Q: The target is a DUF1840 domain-containing protein from Vibrionaceae: MLITFHSKGSNDITMFGDIAQQLIHMMGFCETVPGAIREEDIAQALKNLKDDINKAKQENKQSGITADSTIEPNPLDADLDDDEFEPEISLSVRAMPLITLLESAVNEKSYVMWE

The starting binder is an antibody Fv, numbered sequentially along each chain: VH: EVQLVESGGGLVQPGGSLRLSCAASGFTNDVHYDNWVRQAPGKGLEWVGEIGPKFLGYTTHYAESVKGRFTISRDDSKNSLYLQMNSLKTEDTAVYYCARQDLFLSRRGSNEEGLFPWGQGTTVTVSS VL: DIVMTQTPLSLSVTPGQPASISCKSSQSRLASYIYHNLNWVLQKPGQSPQRLIYEASKRASGVPDRFSGSGSGTDFTLKISRVEAEDVGVYYCMQSGIGLTFGQGTKLEIK

Backbone model:
């Protein structure tokens, strides 16, 4: 299932529904779909999301998992290590379009909705 | 206080037409889905259709049982929802409710909820 | 299409006793989506529906704490810890994410 985020002055951002719901949770809101965040709540939602993304990066760094490995992943290594190939840094990469939309929403004083 | 009030119900013959209205008061935003729901005598609740917010282009969706016969529209300047019913059948006899789904959510920590009010209903009777 | 199936369809309860109503959805692939959009609605005799529970487990404003909702996967439960006379009516589970879908309703009566 796909979820699309909308805000005035920004292009729509579409992502897989499970990822979208995880990011909505990190923003501090319930994962209901459809849903919307009022203009006055966007700055706090953006802060919450950024804080949770940064916390996840620190936990991956402490566990020795890093997406900044200079070694190319072995395509034949499809064992249990696939989780380490796409760590919380992959979530931060997937979150960047939404973060950009939220930053624009703060500047434009727009609500954000998703469906 | 948020209120929805339906009107326009009545007695109509099969094949006839009727237009229902739903007037909303106490709302301060247009970011919501509006729904029509009906309840035949002695039966459960049945979804009729929805209309989305302006930002999504007022998209409509209908239950299969009413597609092609019923049309939902809304007028945000009057805070009103409409149901145009054509080619009415006896099985369309029901109490018709409007229900509004406010899309603005409360923050999790506040335990505040988005509003989901229902109207009191208007009765449509389709009979010879 | 999402189908919501309620059991039982009728319940007769002695005042002060607990009651439990089950609701199951037909779409396992949408389970997390349905969970966040699962509502319980009460229609008291002669009244329009009113929401009791939203997001599977959260009580709507003004709803007594004897009402509780829970769910996992596609299975949802409404519980009333101590039924009172004012609780009579028909209870519906309702998903609100893709249109509205209702269960068949459960009529609660006082014995």
């Amino acid at each position: 299932m796909l979820i699309t985020f909308h805000s005035k002055g920004s292009n729509d951002i579409t992502m897989f529904g499970d990822i979208a719901q995880q990011l909505i949770h990190m923003m501090g809101f319930c994962e209901t779909v459809p849903g919307a965040i009022r203009e006055e709540d966007i700055a706090q939602a953006l802060k919450n999301l950024k804080d949770d993304i940064n916390k996840a990066k620190q936990e991956n760094k402490q566990s020795g998992i890093t997406a900044d490995s200079t070694i190319e992943p072995n395509p034949l290594d499809a064992d249990l290590d696939d989780d380490e190939f796409e760590p919380e840094i992959s979530l931060s990469v997937r979150a960047m379009p939404l973060i950009t939309l939220l930053e624009s929403a703060v500047n434009e004083k727009s609500y954000v909705m998703w469906e | 206080e948020v209120q929805l009030v339906e009107s326009g119900g009545g007695l109509v013959q099969p094949g006839g037409s009727l237009r229902l209205s739903c007037a909303a008061s106490g709302f301060t935003n247009d970011v919501h889905y509006d729904n029509w729901v009906r309840q035949a005598p002695g039966k459960g609740l049945e979804w009729v259709g929805e209309i989305g917010p302006k930002f999504l282009g007022y998209t409509t969706h209908y239950a299969e049982s009413v597609k092609g016969r019923f049309t939902i529209s809304r007028d945000d300047s009057k805070n009103s929802l409409y149901l145009q019913m054509n080619s009415l059948k006896t099985e369309d006899t029901a109490v018709y409710y409007c229900a509004r789904q406010d899309l603005f959510l409360s923050r999790r920590g506040s335990n505040e909820e988005g509003l989901f009010p229902w109207g009191q209903g208007t009765t449509v009777t389709v009979s010879s | 299409d999402i189908v919501m199936t309620q059991t039982p369809l009728s319940l007769s309860v002695t005042p002060g006793q607990p009651a439990s109503i089950s609701c199951k959805s037909s779409q396992s692939r949408l389970a997390s989506y349905i969970y966040h959009n699962l509502n319980w609605v009460l229609q008291k005799p002669g009244q329009s529906p009113q929401r009791l529970i939203y997001e599977a487990s959260k009580r709507a404003s003004g709803v007594p704490d004897r009402f509780s909702g829970s769910g996992s996967g596609t299975d949802f439960t409404l519980k009333i810890s101590r039924v009172e006379a004012e609780d009579v009516g028909v209870y519906y589970c309702m998903q609100s994410g893709i249109g509205l879908t209702f269960g068949q309703g459960t009529k609660l009566e006082i014995k």

Where do they meet?

A: All structures and changes in binding described here are computed, not measured. Heavy CDR3 forms backbone hydrogen bonds with target strand residue Ala36, while heavy CDR2 covers target His6, Met113 and Glu115. The light chain lies against the target loop around Thr32 and Val33.

Q: What does light p.His36Asn do?

A: The histidine rests against target Glu31 and Thr32. Predicted affinity is much lower with asparagine. No reliable pose emerges, but the smaller amide may cover this loop less well.

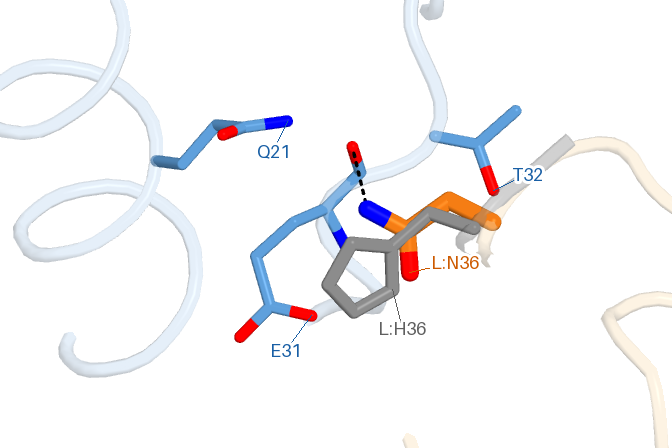
Light p.His36Asn is shown with the old side chain gray, the new one orange, and target Gln21, Glu31 and Thr32 blue. Each close-up shows one of several predicted models, with close polar atoms joined by dashes; the text follows the consensus of the predictions, so the two can differ.

Q: And heavy p.Phe104Gln with light p.Ser32Thr?

A: The phenylalanine sits against target Ala36, Ile37, Arg38 and Tyr111; the serine grazes target Gln21. Predicted binding is sharply reduced, with no dependable pose. Lost aromatic packing is a plausible cause, though neither substitution is isolated.

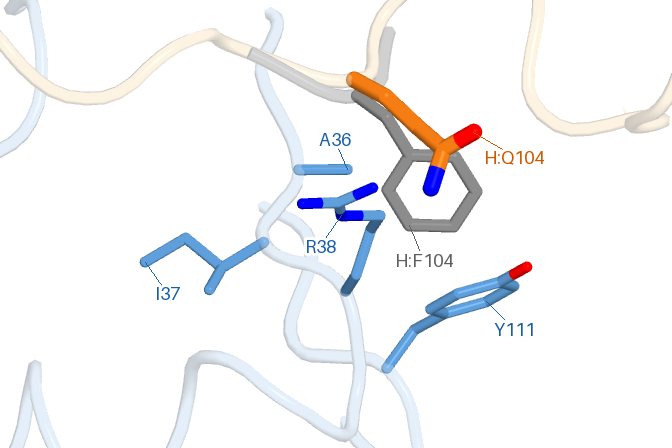
Heavy p.Phe104Gln is shown beside target Ala36, Ile37, Arg38 and Tyr111.

Q: What about heavy p.Phe55Leu and p.Leu56Arg?

A: In CDR2, the phenylalanine touches target His6, Ser7 and Met113, and the leucine target His6, Met113 and Glu115. Predicted affinity is much higher, making this the baseline for subsequent substitutions. Heavy Leu55 additionally reaches target Lys8 and Tyr111, while heavy Arg56 hydrogen-bonds to target His6 and forms a salt bridge with Glu115. Better fit, charge pairing or both could contribute.

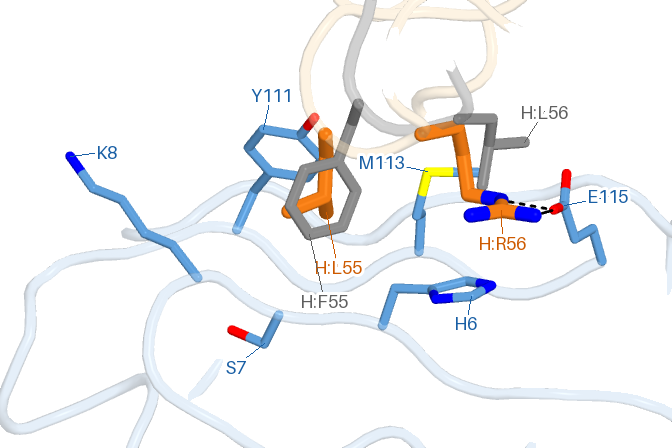
Heavy p.Phe55Leu and p.Leu56Arg are shown with target His6, Lys8, Tyr111, Met113 and Glu115.

Q: How do heavy p.Arg56Pro and p.Leu103Ile fare?

A: The arginine makes that salt bridge; the CDR3 leucine touches target Pro34 and Gly35 and pairs backbones with Ala36. Predicted binding is essentially unchanged, so the baseline stays. Heavy Pro56 retains packing with target His6 and Met113, and heavy Ile103 keeps the backbone bond while reaching target Met113. Either the salt bridge matters little or new packing offsets its loss.

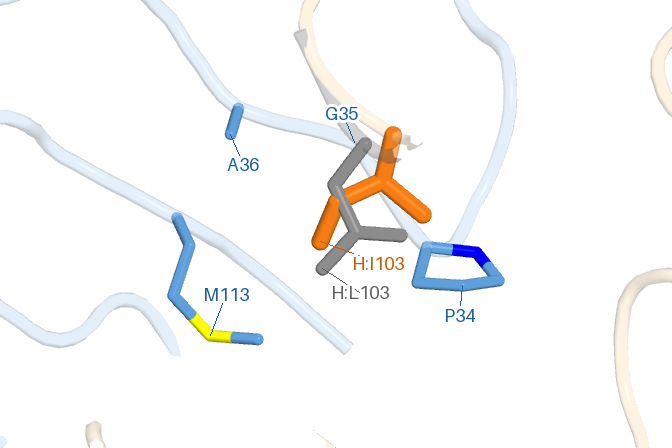
Heavy p.Leu103Ile is shown with target Pro34, Gly35, Ala36 and Met113.

Q: What happens with heavy p.Leu55Gln and p.Arg56Leu?

A: The outgoing pair covers the target patch around His6, Met113 and Glu115. This round's predicted affinity is far lower. Heavy Gln55 hydrogen-bonds to target Tyr111 but leaves His6, Ser7 and Lys8, and heavy Leu56 cannot form the salt bridge. Either loss could matter.

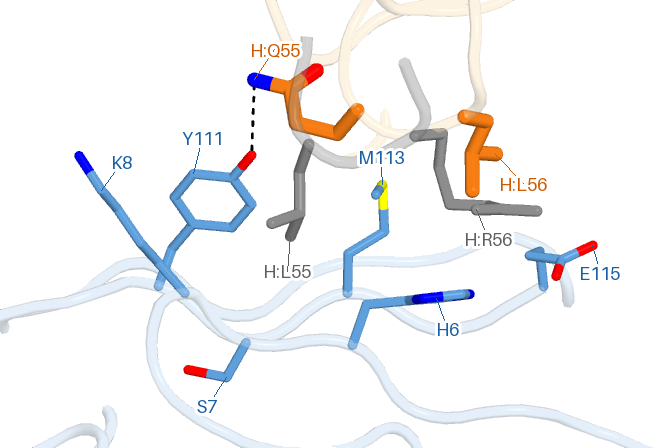
Heavy p.Leu55Gln and p.Arg56Leu are shown with target His6, Ser7, Lys8, Tyr111 and Glu115.

Q: And heavy p.Val31Phe with heavy p.Gln101Ile?

A: The CDR1 valine contacts target Tyr111, and the CDR3 glutamine skims target Pro34. Predicted binding is greatly reduced. Heavy Phe31 still meets target Tyr111, but heavy Ile101 finds no lasting partner. Heavy Pro53 loses target Met113 and heavy Leu55 loses target His6, suggesting that CDR2 is displaced.

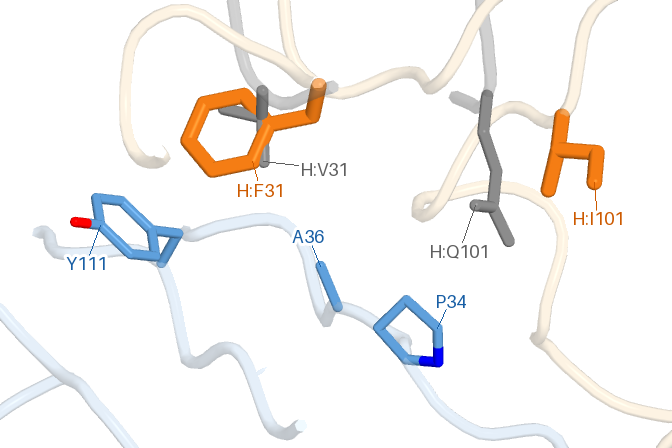
Heavy p.Val31Phe and p.Gln101Ile are shown with target Pro34, Ala36 and Tyr111.

Q: What of heavy p.Arg56Leu with light p.Gly97Phe?

A: The arginine bonds to target His6 and Glu115; the glycine, in light CDR3, only brushes target Val33 and Pro34. Predicted affinity is higher, and this becomes the baseline. Light Phe97 lies against target Met1 and Val33, while heavy Leu56 keeps the packing without the polar bonds. The ring plausibly helps by covering hydrophobic surface. Leucine's acceptability here also points toward heavy Gln55 as the earlier problem.

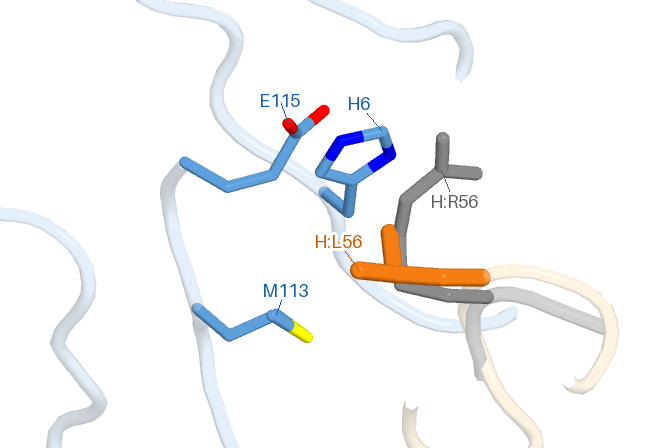
Heavy p.Arg56Leu is shown with target His6, Met113 and Glu115.

Q: What does heavy p.Arg107Pro do?

A: This CDR3 arginine leans on target Phe29. Predicted binding is improved, and the substitution joins the baseline. Proline touches the same residue, so contacts do not explain the gain; its ring may hold the loop in a suitable shape.

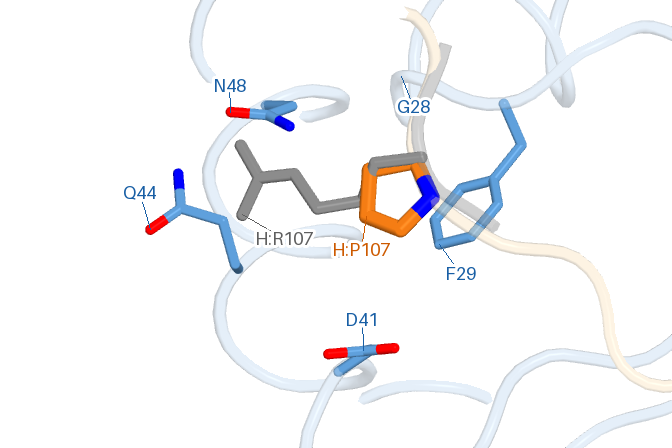
Heavy p.Arg107Pro is shown near target Phe29, Asp41 and Gln44.

Q: How about heavy p.Leu105Trp with light p.His36Lys?

A: The leucine nestles among target Phe29, Thr32, Gly35 and Trp114, its backbone bonding to Ala36 and Arg38. The histidine meets target Glu31 and Thr32. The pair gives much lower predicted affinity. Heavy Trp105 touches only target Cys30, and heavy Arg108 loses target His25. Tryptophan is probably too bulky, and a salt bridge from light Lys36 to target Glu31 does not rescue the variant.

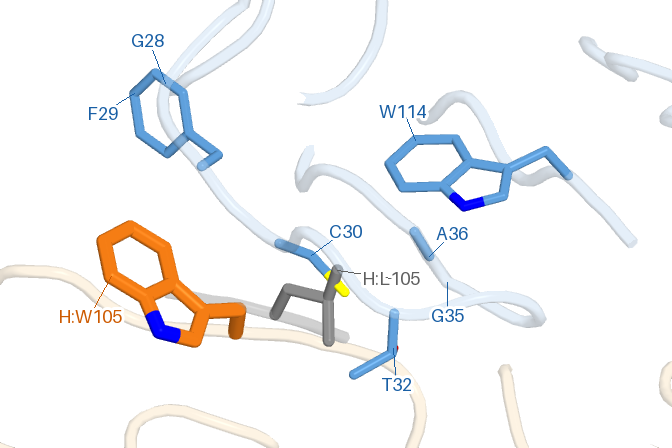
Heavy p.Leu105Trp is shown with target Phe29, Cys30, Ala36 and Trp114.

Q: And light p.Tyr33Leu with light p.Ile98Arg?

A: The CDR1 tyrosine covers target Met1, Gly17, Gln21 and Val33; the CDR3 isoleucine has no consistent contact. Predicted binding is about unchanged, and neither is kept. Light Leu33 preserves most of that packing, and light Arg98 reaches target Met1. A nonaromatic hydrophobic residue may therefore substitute for the tyrosine.

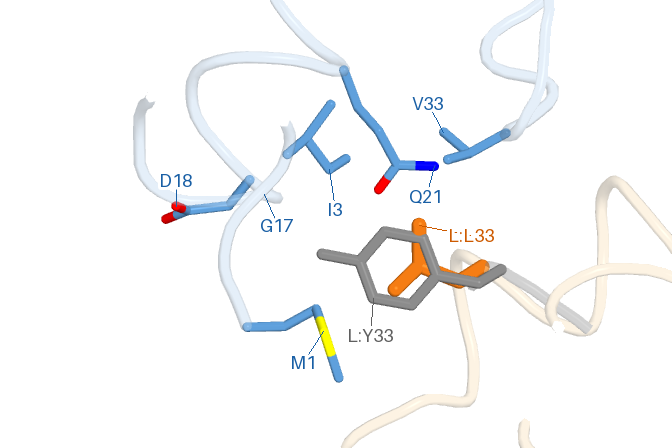
Light p.Tyr33Leu is shown with target Met1, Gly17, Gln21 and Val33.

Q: What follows from heavy p.Leu103His?

A: The leucine rests on target Pro34 and shares a backbone bond with Ala36. With this substitution alone, predicted affinity is far lower, and no trustworthy pose appears. A polar ring may fit poorly beside the paired backbones.

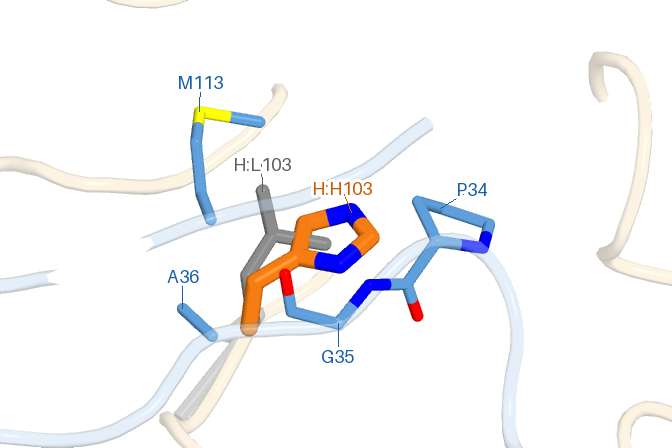
Heavy p.Leu103His is overlaid on the earlier pose, beside target Pro34, Gly35, Ala36 and Met113.

Q: What about heavy p.Leu103Asp with light p.Tyr33Thr?

A: The leucine meets target Pro34 and Ala36, and the tyrosine the target patch around Met1 and Val33. Predicted binding is strongly reduced. The modelled antibody adopts a different pose, with heavy Asp103 at target Ser92, Val93 and Arg94, and light Thr33 grazing target Asp12 to Thr14. Burying a charge at the original site may be too costly.

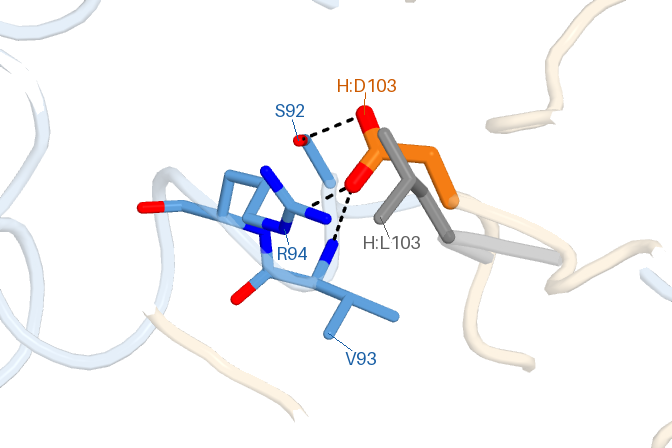
Heavy p.Leu103Asp is shown with target Ser92, Val93 and Arg94, the old binder overlaid on the new pose.

Q: How do heavy p.Arg108His and light p.Glu55Ser compare?

A: The arginine hydrogen-bonds to target His25 and lies along Gly28 to Cys30; the CDR2 glutamate scarcely reaches target Cys30 and Thr32. The round leaves predicted binding roughly unchanged, and the baseline stands. Heavy His108 loses target His25 but keeps bonds to the Gly28 and Phe29 backbone, which may matter more. Light Ser55 remains peripheral.

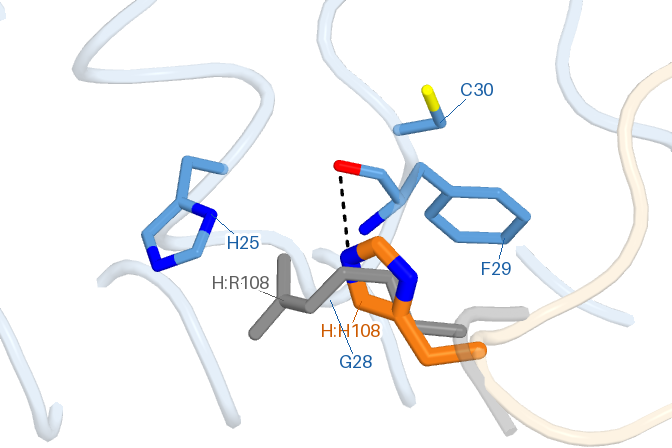
Heavy p.Arg108His is shown with target His25, Gly28, Phe29 and Cys30.

Q: And heavy p.Leu103Gln with light p.Tyr33Asn?

A: The leucine and tyrosine cover nonpolar target surface, including Pro34, Met1 and Val33. Predicted affinity is much lower. Heavy Gln103 keeps the backbone bond, while light Asn33 hydrogen-bonds to target Gln21 but leaves Gly17 and Val33. Amides seem to be poor replacements for hydrophobic cover, though their separate effects are unknown.

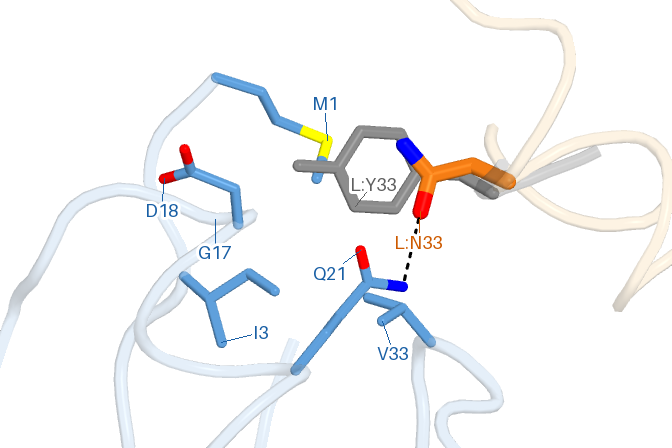
Light p.Tyr33Asn is shown with target Met1, Gly17, Gln21 and Val33.

Q: What happens with heavy p.Leu103Phe and p.Phe104Met?

A: The original pair runs along target Pro34 and Ala36 to Arg38, reaching Tyr111. Predicted binding is greatly reduced, and the pose is uncertain. Both replacements are hydrophobic, so shape probably matters too.

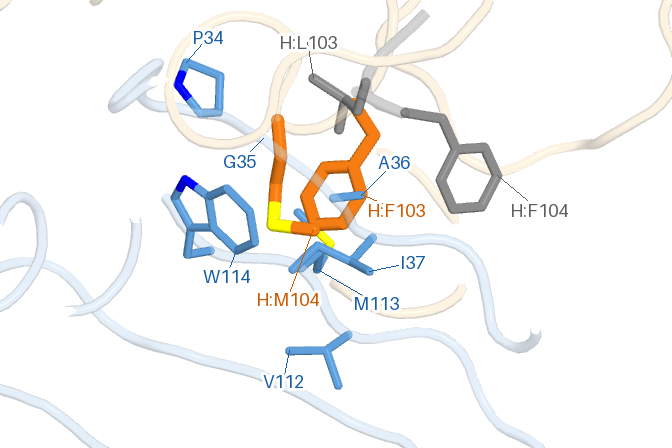
Heavy p.Leu103Phe and p.Phe104Met are overlaid on the earlier pose, near target Pro34, Ala36, Ile37 and Met113.

Q: Which design ranks best overall?

A: The baseline carrying heavy p.Phe55Leu, heavy p.Arg107Pro and light p.Gly97Phe: VH: EVQLVESGGGLVQPGGSLRLSCAASGFTNDVHYDNWVRQAPGKGLEWVGEIGPKLLGYTTHYAESVKGRFTISRDDSKNSLYLQMNSLKTEDTAVYYCARQDLFLSPRGSNEEGLFPWGQGTTVTVSS VL: DIVMTQTPLSLSVTPGQPASISCKSSQSRLASYIYHNLNWVLQKPGQSPQRLIYEASKRASGVPDRFSGSGSGTDFTLKISRVEAEDVGVYYCMQSFIGLTFGQGTKLEIK

Its predicted affinity is much higher than the starting design's, and its interface is confidently modelled.

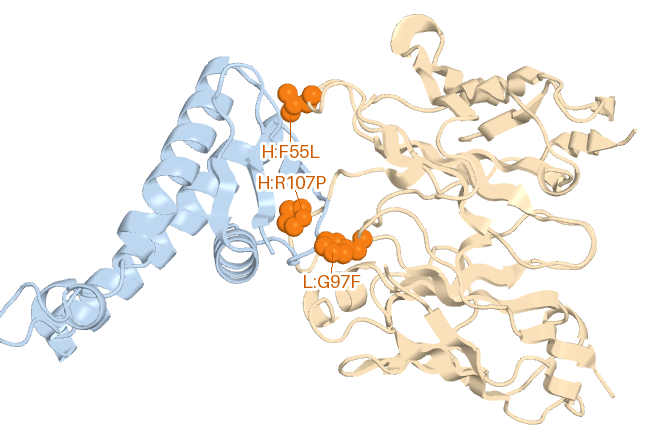
The final complex shows the target pale blue, the binder pale orange, and side chains differing from the start as orange spheres.

Q: What does this target want from a binder?

A: The predictions favor a heavy CDR3 that pairs backbones with target Ala36, presenting aliphatic side chains at heavy 103 and 105 around aromatic Phe104, with proline at heavy 107. They also favor leucine at heavy 55 and hydrophobic cover for target Met1 and Val33 from light 33 and 97. Heavy 56 and 108 appear more permissive.

They disfavor polar residues at heavy 103, extra bulk at heavy 31, 103 or 105, and replacing heavy Phe104 or light His36, although much of that evidence comes from paired substitutions. Overall, well-fitted nonpolar packing appears to count for more than added salt bridges.